# Fitting a minibinder to a GyrI-like domain

The binder covers a mixed surface on a GyrI-like domain-containing protein from Gammaproteobacteria: nonpolar and aromatic side chains from helices, strands and loops, bordered by charged residues. All structures and binding effects here are computed predictions and may be mistaken.

Target sequence: MDKQQVEIATFAETKIAVYEHRGAPELVNESAGKFIAWRKNTGLSPVTKSQTFGIIYEDPKSVPAEEFRFDICGSVLQEVPDNDSGIINKTIPEGRCAVIRHQGSHDHLGAKVHYLYGQWLPRSGESLRDFPCFFHYINFFPEVAEHELITDIYLPLI

Starting binder, 78 residues: MITLEELEEIAQLAGPLSYSAALAFAVIRYGVDQLSPEDRRRLRERYDKNGERYVAHLEANGLDPAEVREVMRRLREQ

In silico complex, binder last:
Amino acid sequence: MDKQQVEIATFAETKIAVYEHRGAPELVNESAGKFIAWRKNTGLSPVTKSQTFGIIYEDPKSVPAEEFRFDICGSVLQEVPDNDSGIINKTIPEGRCAVIRHQGSHDHLGAKVHYLYGQWLPRSGESLRDFPCFFHYINFFPEVAEHELITDIYLPLI
Amino acid sequence: MITLEELEEIAQLAGPLSYSAALAFAVIRYGVDQLSPEDRRRLRERYDKNGERYVAHLEANGLDPAEVREVMRRLREQ
């Protein structure tokens, strides 16, 4: 009954500015704050003209806190110069992805991620590519309310 | 001076699997005391309407609701 609408799409290669959060999930707030401050101070990945992503390497429930990894990302047109803000350059590679759209609070986002890995993927005939699951945040506070947030979840495939 | 919208932005980027926890942490970390009176009233209304749902969600997922409870406590104390 809980069929979720999953589509296959090709994600275009995207250059990103990244703040790497490494450590306890509850401390990601500090990492997010540093990324947002950098974004506002420099204007190199402005929220109104850039895409915003989160790359999640592990289920936070499945690893010790000190092993948790989450990348906070904004698309860029050119590489970010060396800086004291902790921002580095990465690329989200081009490739096929399973994509599911989540509307609503991120409190319920994990259920869709678990659906992709636990129910959709085993029945799909697809195989995972060696790149993590990532989120594309489509809209933002304060433009929308919590229940109006839209987040696309990408699961990279071969 | 931080606004409620800035706290919500931090929570959005910080809480991919638990918005409730991320919002509470941001509020405590960046300051209930630094909100304007209007933003404080809006935040209190948010937690009056949703606080128990946030706690229940965190408990159901094996996460500690302590920060949500602390935000609720601070907002009631003015």

The binder's first helix lies against target I36, F140 and F141, and the following loop reaches target P60, F70 and F135. Its second and third helices meet target D107 and E146. Mutations always refer to the binder, and each round modifies the running best, initially the starting design.

## Round 1: I10H+A14I+Y19T

I10 rests against target N29 and G33, and A14 against target V28 and N29. Y19 contacts target H106, F141 and E146, while its backbone hydrogen-bonds to target D107. Against the running best, the predicted result is worse. No reliable pose emerges, and the three mutations cannot be judged separately.

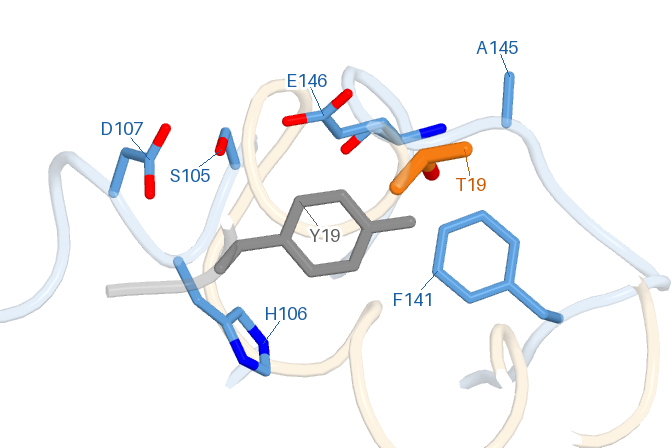
Y19T, overlaid on the earlier pose near target H106, D107, F141 and E146, with the old side chain gray, the new orange and target residues blue. Each close-up shows one of several predicted models, with close polar atoms joined by dashes; the text follows the consensus of the predictions, so the two can differ.

## Round 2: Y19L

Now only Y19, beside target H106, F141 and E146, changes. Following Y19L, the modelled complex is less stable. Its pose is uncertain, so we can only infer that the smaller leucine replaces the ring poorly in this background.

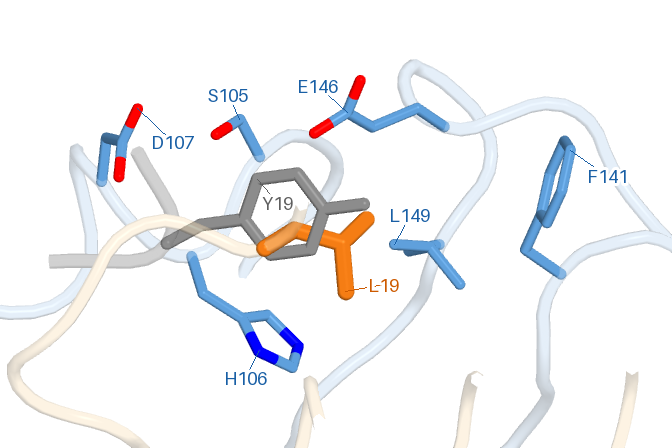
Y19L with target H106, D107, F141 and E146.

## Round 3: F25R

F25, in the second helix, leans on target N29. The F25R variant is expected to bind more tightly and becomes the running best. Arginine keeps that contact and adds target E26. A long, positive side chain plausibly suits this acidic edge, although no salt bridge appears.

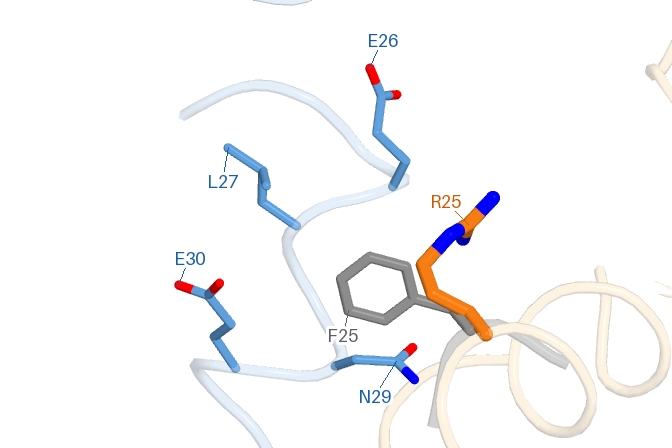
F25R with target E26, N29 and E30.

## Round 4: I10A+Q12R+Y54W

I10 touches target N29, and Y54 hydrogen-bonds to target E146. Q12 nestles against target H106, F140 and F141 and hydrogen-bonds to the target backbone at N139 and F141. Evaluated together, these mutations hurt predicted binding badly. The model finds no dependable placement; lost packing or disrupted hydrogen bonds could each contribute.

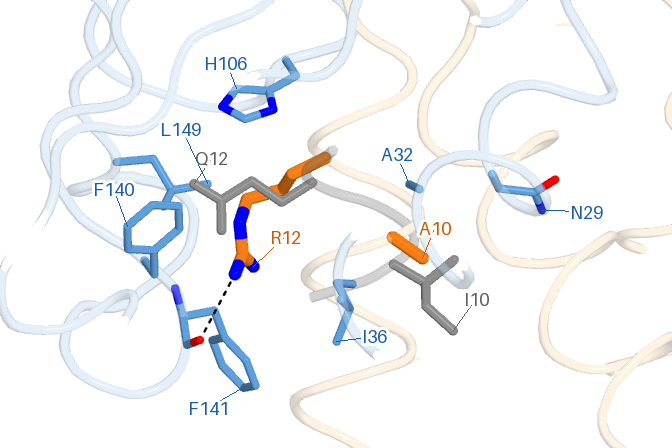
Q12R and I10A with target N29, H106, F140 and F141.

## Round 5: E6Q+Q12R+Y19S

E6 only grazes target K40, while Q12 and Y19 both contact target H106 and F141. Here is what the combination does: it sharply lowers predicted affinity. The pose is again unresolved. Q12R is shared with round 4, which makes it a suspect without isolating it.

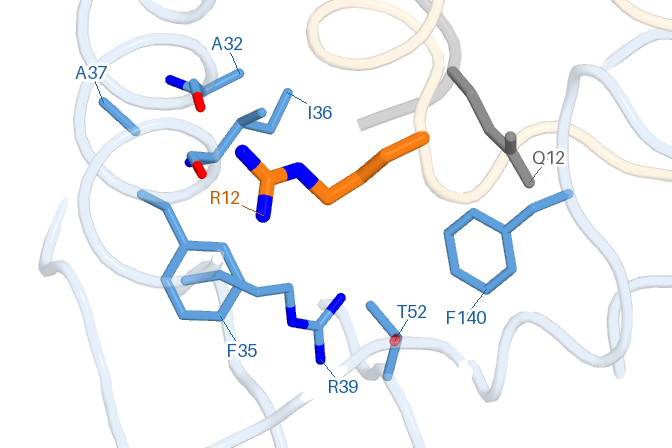
Q12R, overlaid on the earlier pose near target I36, R39 and F140.

## Round 6: L17Q

L17, in the loop after the first helix, sits against target I56, P60 and L109. Compared with the running best, L17Q is predicted to be far worse. No trustworthy pose remains. Burying a polar amide among these nonpolar residues probably costs hydration without offering replacement hydrogen bonds.

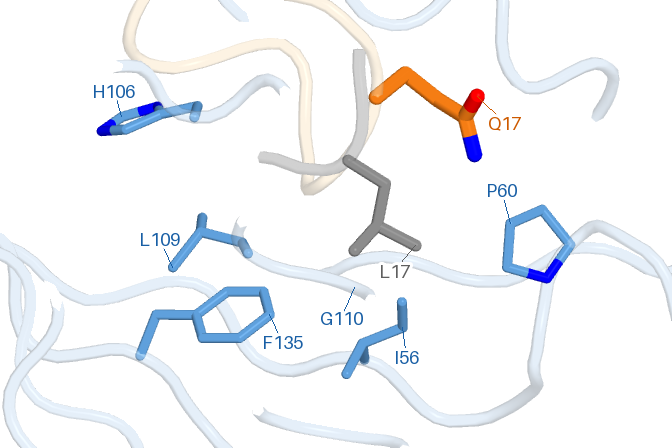
L17Q with target I56, P60, L109 and F135.

## Round 7: S20K+R53K+Y54H

S20 hydrogen-bonds to target D107 through both backbone and side chain. R53 forms a salt bridge with target E146, and Y54 hydrogen-bonds to it. Following these mutations, the computed complex is less stable. Its arrangement is unclear, but added positive charge apparently cannot compensate for disturbing these polar contacts.

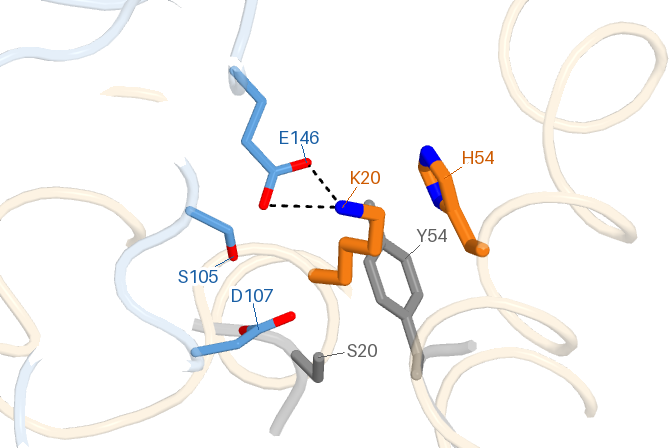
S20K and Y54H with target S105, D107 and E146.

## Round 8: N50D

N50, in the third helix, has no lasting contact with the target. The N50D variant should, by prediction, bind more tightly, and it is carried forward. The aspartate lies near target E146, where like charges ought to repel, so the contacts do not explain the gain.

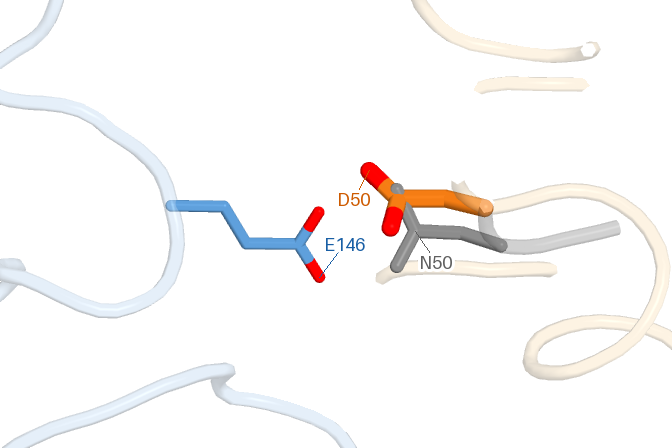
N50D with target E146.

## Round 9: E8K+E9R+Y19L

E8 touches target F141, as does Y19. E9 lies on target I36 and forms a salt bridge with target K40. On evaluation, the set greatly hurts modelled binding. No clear pose results. Arginine facing target K40 could turn attraction into repulsion, but Y19L was already unfavorable alone.

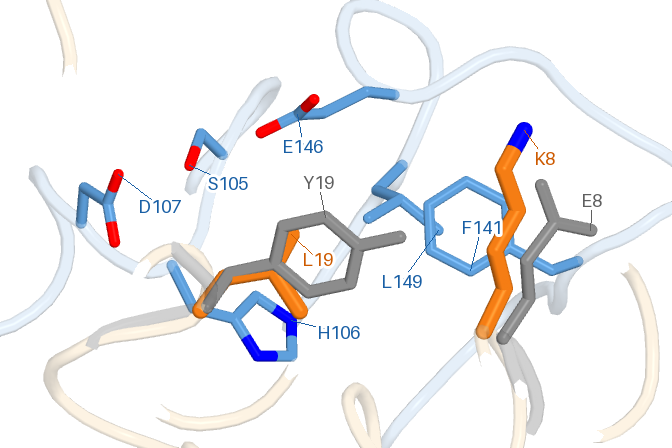
Y19L and E8K with target H106, D107, F141 and E146.

## Round 10: E5M

E5, early in the first helix, touches target P142. What does methionine do here? It lowers predicted affinity greatly. M5 keeps that contact, but E9 switches its salt bridge from target K40 to R39, and Y19 loses target F141. I10 gains target G33, and Q12 gains packing against target H106. The binder may have shifted, though these changes hardly explain so large a loss.

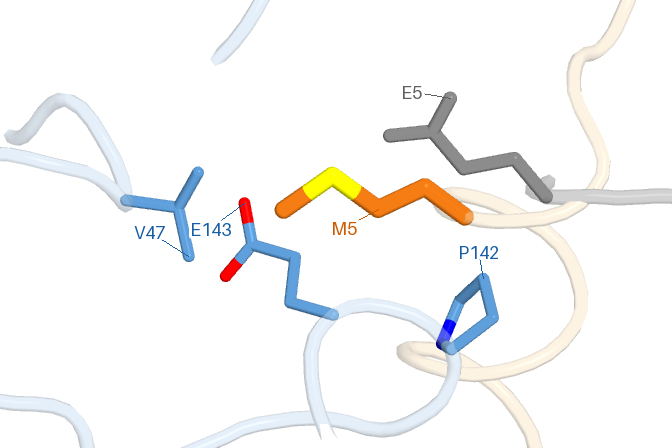
E5M with target V47, P142 and E143.

## Round 11: Q12R+Y19L+Y54F

Q12 hydrogen-bonds to the backbone of target N139 and touches target F140. Y19 and Y54 both contact target E146, Y54 through a hydrogen bond. Relative to the running best, the prediction is much worse. There is no credible pose. Phenylalanine lacks the hydroxyl for that bond, and Q12R is present again, but neither is isolated.

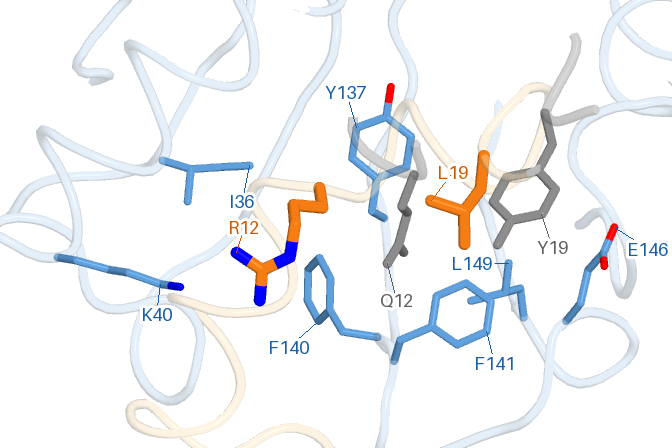
Q12R and Y19L, overlaid on the earlier pose near target Y137, F140, F141 and E146.

## Round 12: L13I+Y19L+H57N

L13 rests on target I36 and Y137, Y19 on target H106, F141 and E146, and H57 on target D107. Following these mutations, the predicted complex is more stable, and all three enter the running best.

I13 contacts target A32, I36, T52, I72 and F140, and its backbone hydrogen-bonds to target Y137. L19 retains tyrosine's contacts, while N57 adds a hydrogen bond to target D107. The backbones of G15 and N61 gain bonds to target H106 and K61, respectively, though Y54 stops packing against target E146. Fuller packing and added hydrogen bonds probably help, but no single mutation earns the credit. Since Y19L was unfavorable alone, context evidently matters.

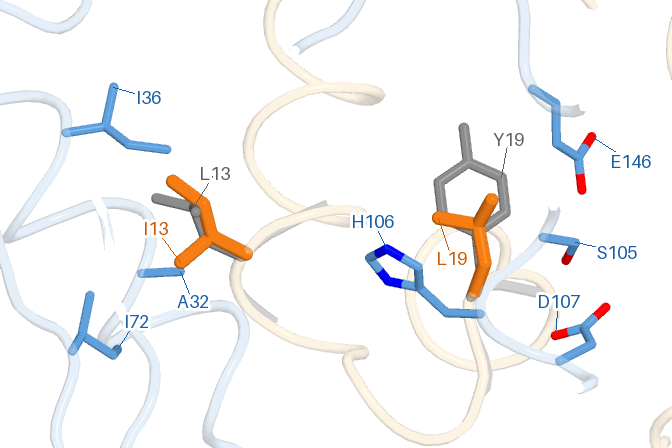
L13I and Y19L with target A32, I36, I72, H106 and D107.

## Round 13: L63R

L63, in a loop after the third helix, touches target K61. The L63R variant is expected to bind far less tightly than the running best. It cannot be placed with confidence. Repulsion from the lysine is one plausible cause; losing leucine's packing is another.

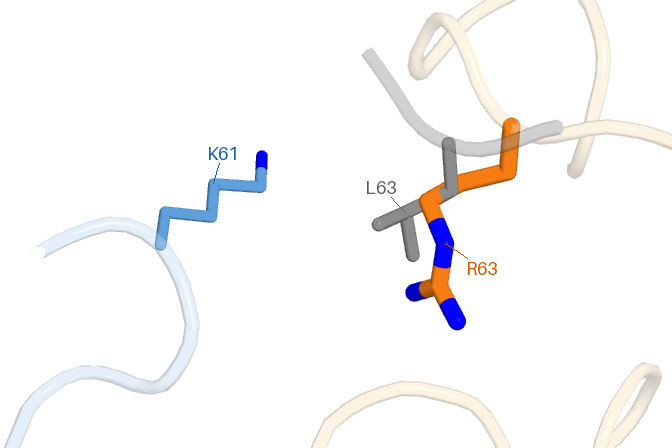
L63R with target K61.

## Round 14: L17H

L17 now contacts target I56 and P60. When evaluated, L17H hurts predicted binding severely. As with glutamine, no convincing pose forms. Two different polar replacements now suggest that this patch prefers a nonpolar side chain.

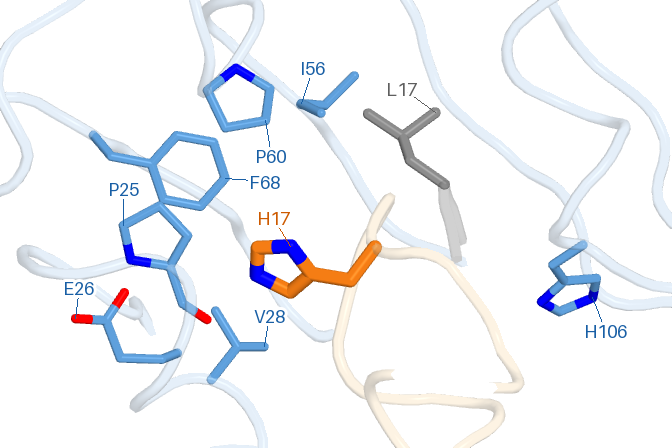
L17H, overlaid on the earlier pose near target V28, I56 and P60.

## Round 15: R25D+Y30T+R46P

R25 contacts target E26 and N29, Y30 brushes target N29, E30 and G33, and R46 forms a salt bridge with target E146. Here is their joint effect: computed affinity falls steeply. The pose is undetermined. Aspartate may repel the acidic edge, while proline removes the salt bridge and may distort the third helix.

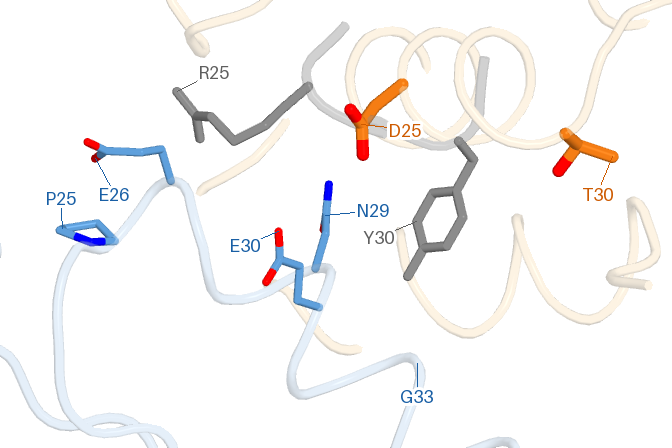
R25D and Y30T with target E26, N29, E30 and G33.

## Round 16: Q12H

Q12 hydrogen-bonds to the target backbone at N139 and F141 and lies against target F140 and F141. Set against the running best, Q12H is predicted to be far worse. Histidine touches target H106, Y137, F140, F141 and L149 but makes neither hydrogen bond. Nearby, E9 loses target I36 and I13 loses target F140, although other contacts appear. Wider packing seems a poor substitute for glutamine's precisely placed amide.

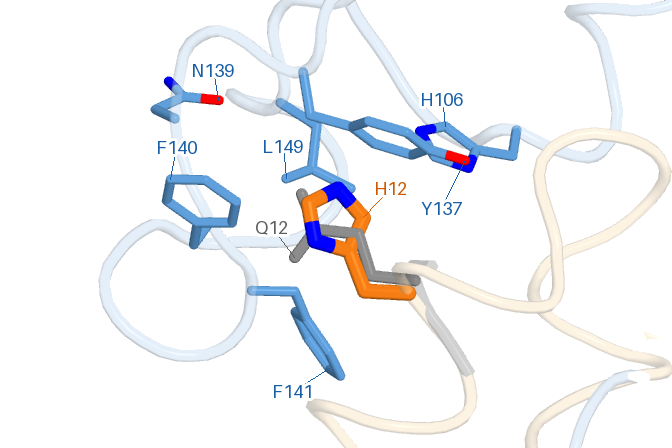
Q12H with target H106, Y137, N139, F140 and F141.

## Round 17: R25N

R25 lies against target E26 and N29. Following R25N, the modelled complex is less stable. Asparagine hydrogen-bonds to target N29 but no longer reaches E26. As in round 3, length and positive charge appear useful here.

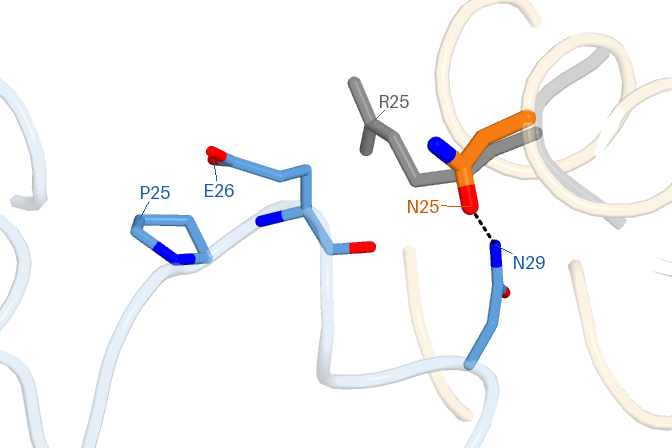
R25N with target P25, E26 and N29.

## Round 18: L58M

L58, in the third helix, makes no persistent target contact. The L58M variant is predicted to bind more tightly and is kept. Methionine also stays clear of the target, and R25 loses its contact with target N29, so the interface offers no explanation.

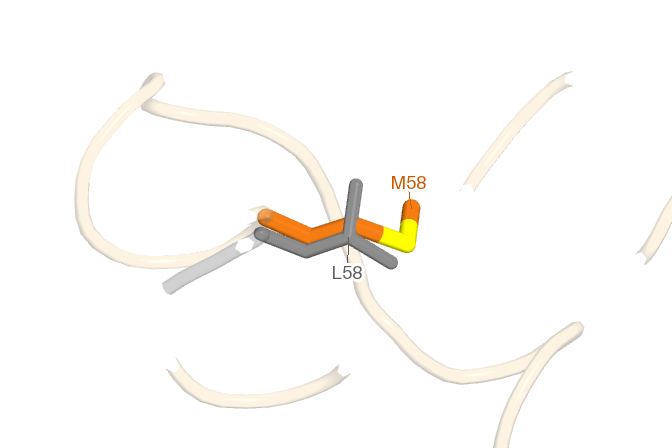
L58M, with no target residue close enough to draw.

## What the target wants

The best design overall carries L13I+Y19L+F25R+N50D+H57N+L58M. Its predicted binding is far better than the starting design's, and its interface is modelled with confidence.

Final binder: MITLEELEEIAQIAGPLSLSAALARAVIRYGVDQLSPEDRRRLRERYDKDGERYVANMEANGLDPAEVREVMRRLREQ

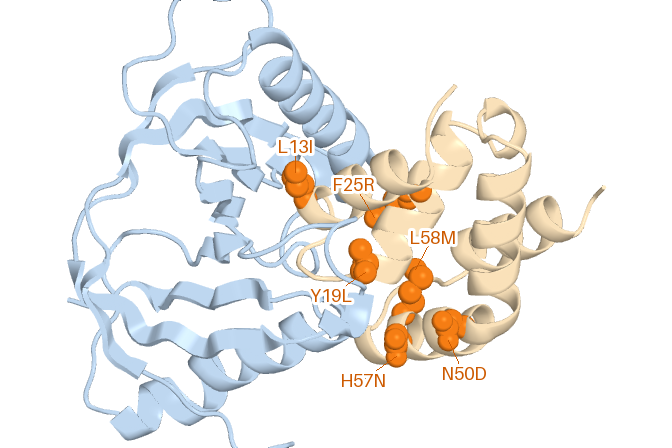
The final complex, with the target pale blue, the binder pale orange and mutated side chains as orange spheres.

The predictions favor a nonpolar core: binder I13 against target A32, I36 and I72, P16 against target F70, F135 and Y137, and L17 against target I56 and P60. Leucine at binder position 19 is supported only alongside I13 and N57.

Around that core, they favor well-placed polar groups: binder Q12 bonding to the target backbone, S20 and N57 bonding to target D107, acidic E6 and E9 facing target K40, and long, positive R25 beside target E26. Of these, only positions 12 and 25 were tested alone. Binder D50 and M58 are also favored, for reasons the contacts leave open.

The predictions argue against polar residues at binder position 17, replacing Q12, asparagine at 25, methionine at 5 and arginine at 63, beside target K61.